The target is a DUF1893 domain-containing protein: MVLDLEIAKKVLKEKNFSLVIVNSGKIIFESKNEGISDFLKAVENYGEELKGSSVADSVVGKAIAMLCRYAKVKAVYALMISEKGAEALRKGKIFFEFEEIVPAILNKKKDGICPFEKLVLNLEDEEESYKKIKEFLKSLLPEKFNGPTGI

The starting design is a 73-residue minibinder: NLTPKQKEGFKKVQNFAYQYPDDPKEAITLLYVDYKGYSREEAEKKANSMSEEELEKLQEEIMKGRYENLLFQ

The site combines a target helix (E83, A86, E87, R90) with a stretch from I94 to I101 that is mostly strand and rich in phenylalanine. The binder meets it with its first helix. Binder Y18 rests against target F96, F98 and I101, while N15 and Q19 hydrogen-bond to the backbone of F98 and F96, respectively. Around them, binder K11 forms a salt bridge with target E99, Q14 touches F98, and the loop residue P21 leans on R90.

All structures and outcomes here are computed by a model, so they are plausible but untested.

When introduced into this binder, K11Y and Q19H are predicted to impair binding severely. The model cannot place this mutant reliably. Tyrosine lacks the charge that pairs with target E99, and histidine may miss the F96 backbone, so either could be responsible. The starting design remains the template, meaning the best design so far, from which each new mutant is made.

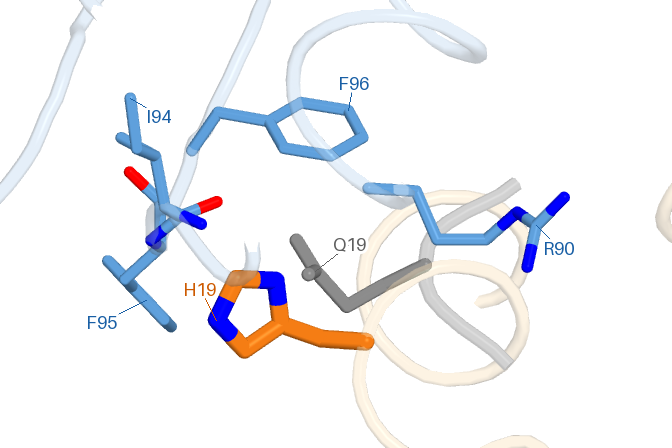
Q19H near target R90, F95 and F96, with the old side chain gray, the new one orange and target residues blue. Each close-up shows one of several predicted models, with close polar atoms joined by dashes; the text follows the consensus of the predictions, so the two can differ.

The predicted effect of K11I with N15D, judged against the template, is a large reduction in binding, and no dependable complex emerges. Removing a positive charge and adding a negative one probably sits badly beside the target's acidic E97 and E99.

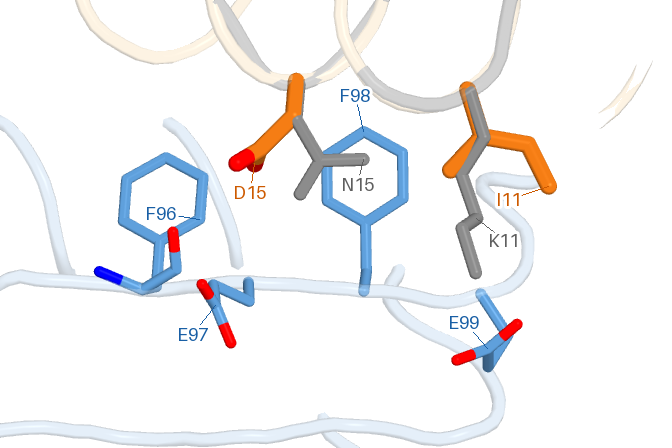
K11I and N15D laid onto the template's pose, beside target F96 to E99.

With Y18F and Q19Y in place, modelled binding falls steeply and the binder's position becomes uncertain. One mutation removes a hydroxyl, while the other replaces an amide that bonds to the target backbone with a bulky ring. Their effects cannot be separated.

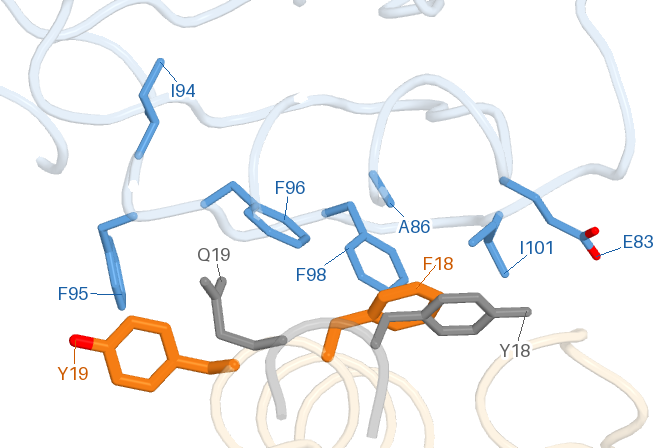
Y18F and Q19Y near target F95, F96, F98 and I101.

Set against the template, Q14W is predicted to be much weaker. Tryptophan keeps glutamine's contact with target F98 and also reaches I101, so the contacts alone do not explain the loss.

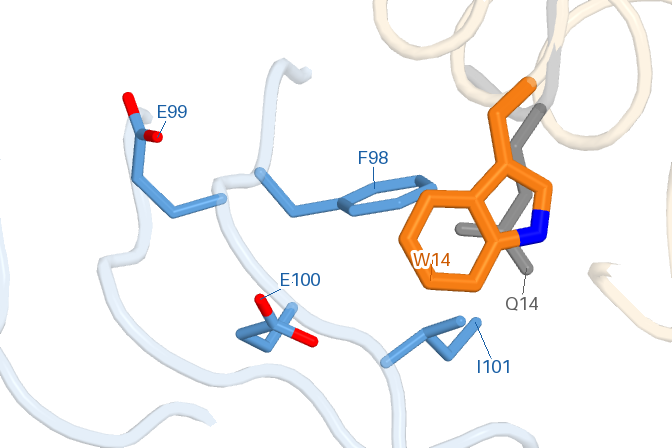
Q14W beside target F98 to I101.

As for K11R with Q19L, the binder is expected to end up binding better. Arginine stays against target E99 and, in this structure, trades the salt bridge for a hydrogen bond to the F98 backbone. Leucine gives up its predecessor's backbone bond but touches both F95 and F96, natural partners for a hydrophobic side chain. Either change could supply the gain, and both enter the template.

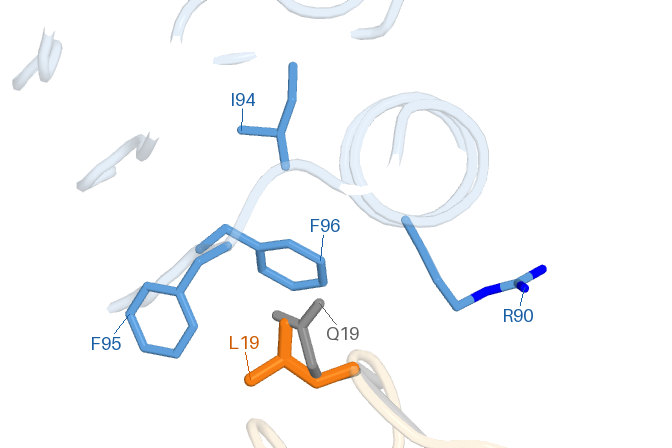
Q19L near target R90, I94, F95 and F96.

Introduced into this new template, N15F is predicted to impair binding badly, leaving no clear docking position. Binder N15 hydrogen-bonds to the backbone of target F96 and F98 in the template. A phenyl ring can make neither bond and may also crowd the strand.

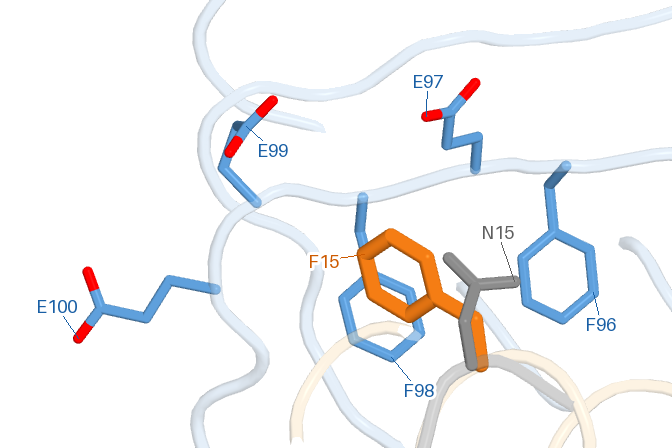
N15F laid onto the template's pose, along target F96 to E100.

The computed effect of Y18W on binding is an improvement over the template. Tyrosine already touches target E83, F96, F98 and I101; tryptophan keeps them all and adds A86. Its larger double ring probably fills the space between the target's helix and strand more completely. W18 is carried forward.

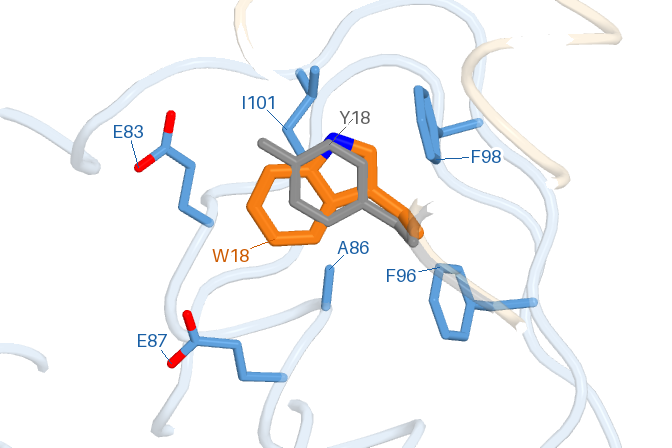
Y18W among target E83, A86, F96, F98 and I101.

With W18V in place, predicted binding drops sharply, and the model finds no convincing fit. Valine is hydrophobic too, but likely far too short to span the surface from target A86 to I101.

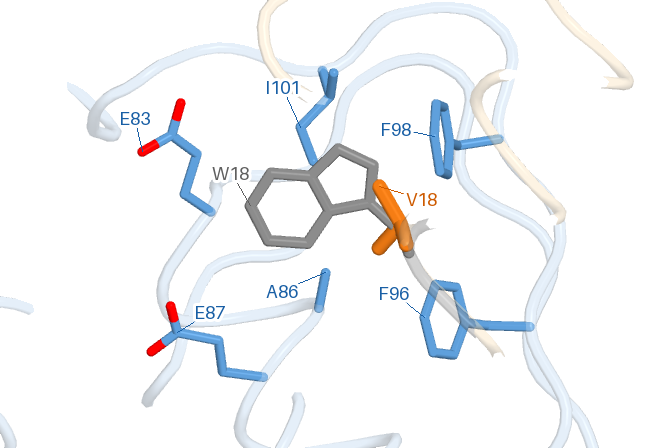
W18V laid onto the template's pose, among target E83, A86, F96, F98 and I101.

Compared with the template, R11K plus P21V comes out much weaker in the model, with no trustworthy placement. By now, binder R11 forms salt bridges with target E97 and E99 while bonding to the F98 backbone, a network that lysine's single amino group may struggle to sustain. Losing proline could also loosen the loop beside target R90.

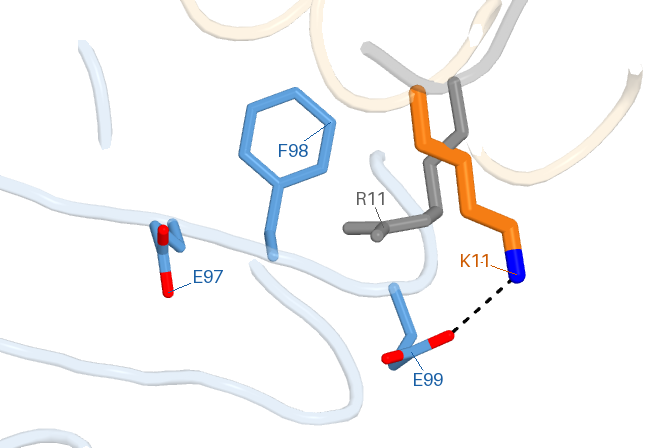
R11K beside target E97, F98 and E99.

As for Q14R, the mutant is predicted to bind worse than the template. Arginine touches target I101 instead of F98, and binder W18 loses its contact with A86, suggesting that a change here can disturb the neighboring tryptophan.

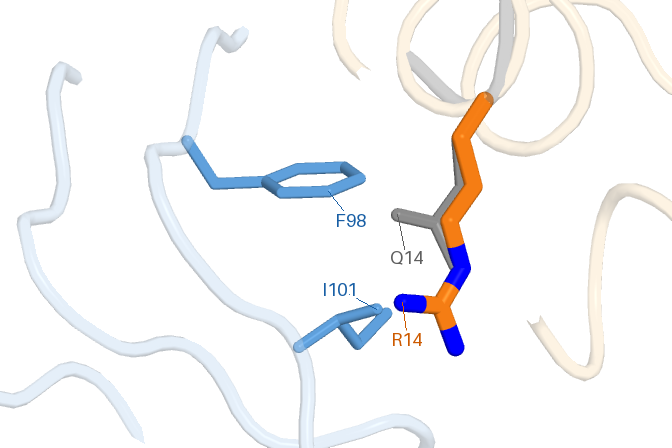
Q14R near target F98 and I101.

Introducing R11F and L19F together greatly impairs predicted binding and leaves the arrangement of the complex unresolved. Phenylalanine cannot replace arginine's salt bridges or hydrogen bond, and a ring at 19 may fit against target F95 and F96 less well than leucine.

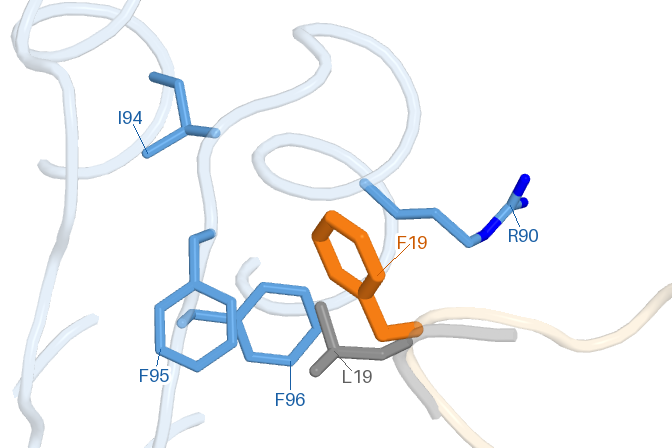
L19F near target R90, I94, F95 and F96.

The expected effect of Q14F, relative to the template, is a large loss of binding, with no settled position on the target. Together with Q14W, this suggests that position 14 tolerates large rings poorly, even though it faces the target's aromatic F98.

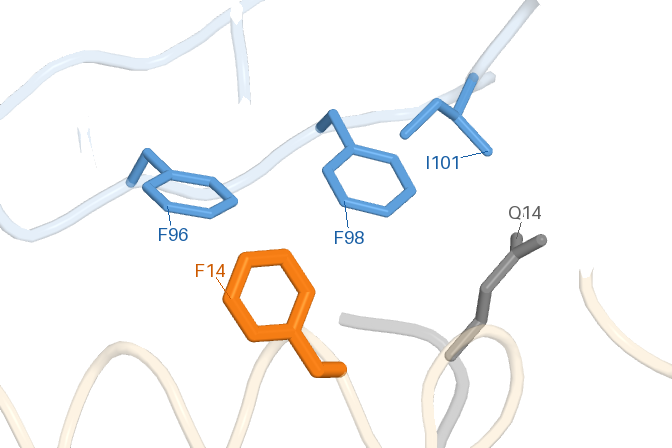
Q14F laid onto the template's pose, near target F96, F98 and I101.

With Q14K in place, computed binding falls. Lysine retains the contact with target F98 and adds I101, so the contacts offer no obvious cause. Touching more of the target need not mean fitting it better.

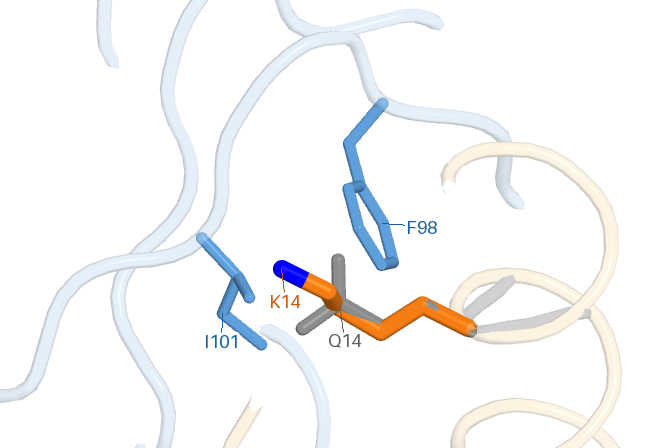
Q14K beside target F98 and I101.

Against the template, L19Y with K64N is predicted to be weaker. Tyrosine still lies against target F95 and F96. However, binder K64, on the fourth helix, forms a salt bridge with target E83, which the shorter, neutral asparagine only grazes. W18 also slips away from A86. Either mutation could contribute.

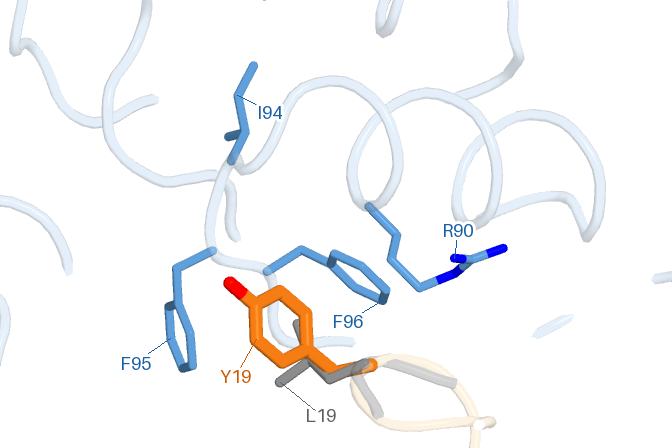
L19Y near target R90, I94, F95 and F96.

As for N15H with L19I, the binder ends up binding far worse in the model. Both positions keep their target partners, and histidine even preserves the hydrogen bond to the F98 backbone. Binder R11 loses its own bond to that backbone, perhaps through a shift in local fit, though this may not explain so large a drop.

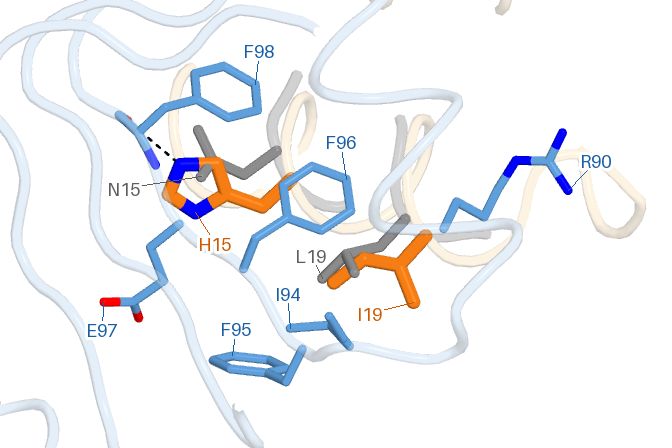
L19I and N15H along target I94 to F98, with R90 nearby.

When introduced into the template, L19E is predicted to impair binding. Glutamate still touches target F95 and F96 and regains a hydrogen bond to the F96 backbone. That bond probably fails to repay the cost of holding a charge against hydrophobic rings.

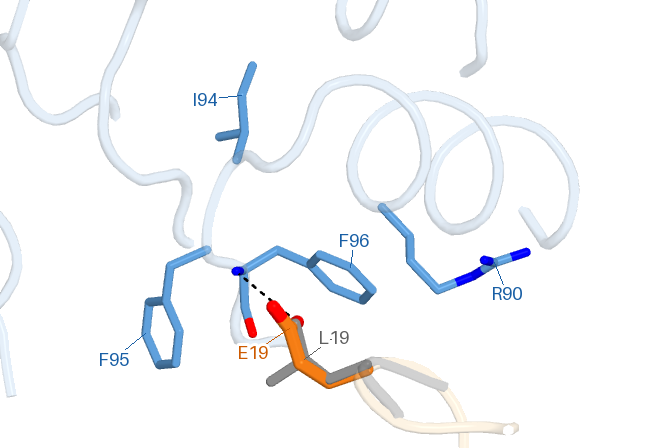
L19E near target R90, I94, F95 and F96.

The best design overall carries K11R, Y18W and Q19L, has a confidently modelled interface, and is predicted to bind better than the start: NLTPKQKEGFRKVQNFAWLYPDDPKEAITLLYVDYKGYSREEAEKKANSMSEEELEKLQEEIMKGRYENLLFQ

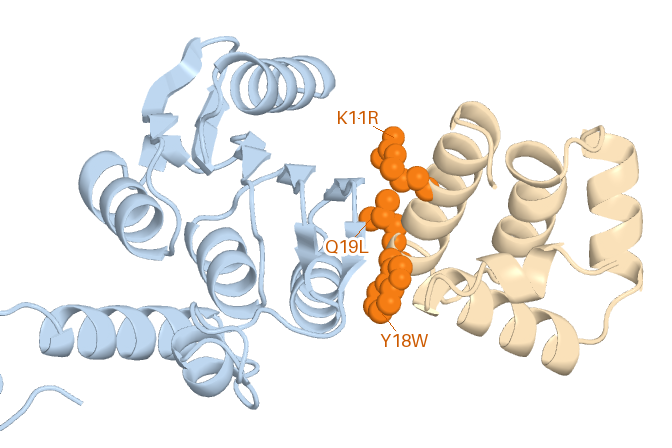
The final complex, with the target pale blue, the binder pale orange and the mutated side chains as orange spheres.

For this target, the predictions favor a helix that combines hydrophobic packing with hydrogen bonds to the target's strand. The clearest preference is a large aromatic at binder position 18, where tryptophan spans target E83, A86, F96, F98 and I101. Next to it, leucine at 19 suits F95 and F96 better than a negative charge does.

On the polar side, the model favors arginine at 11, facing target E97 and E99, and a compact asparagine at 15, both bonding to the F98 backbone. Glutamine is preferred at 14. P21 against target R90 and K64 against E83 complete the interface, although these two, like R11, are only ever changed alongside another position. The predictions argue against shrinking 18, placing rings or positive charges at 14, adding bulk at 15, or removing the positive charges that face the target's glutamates.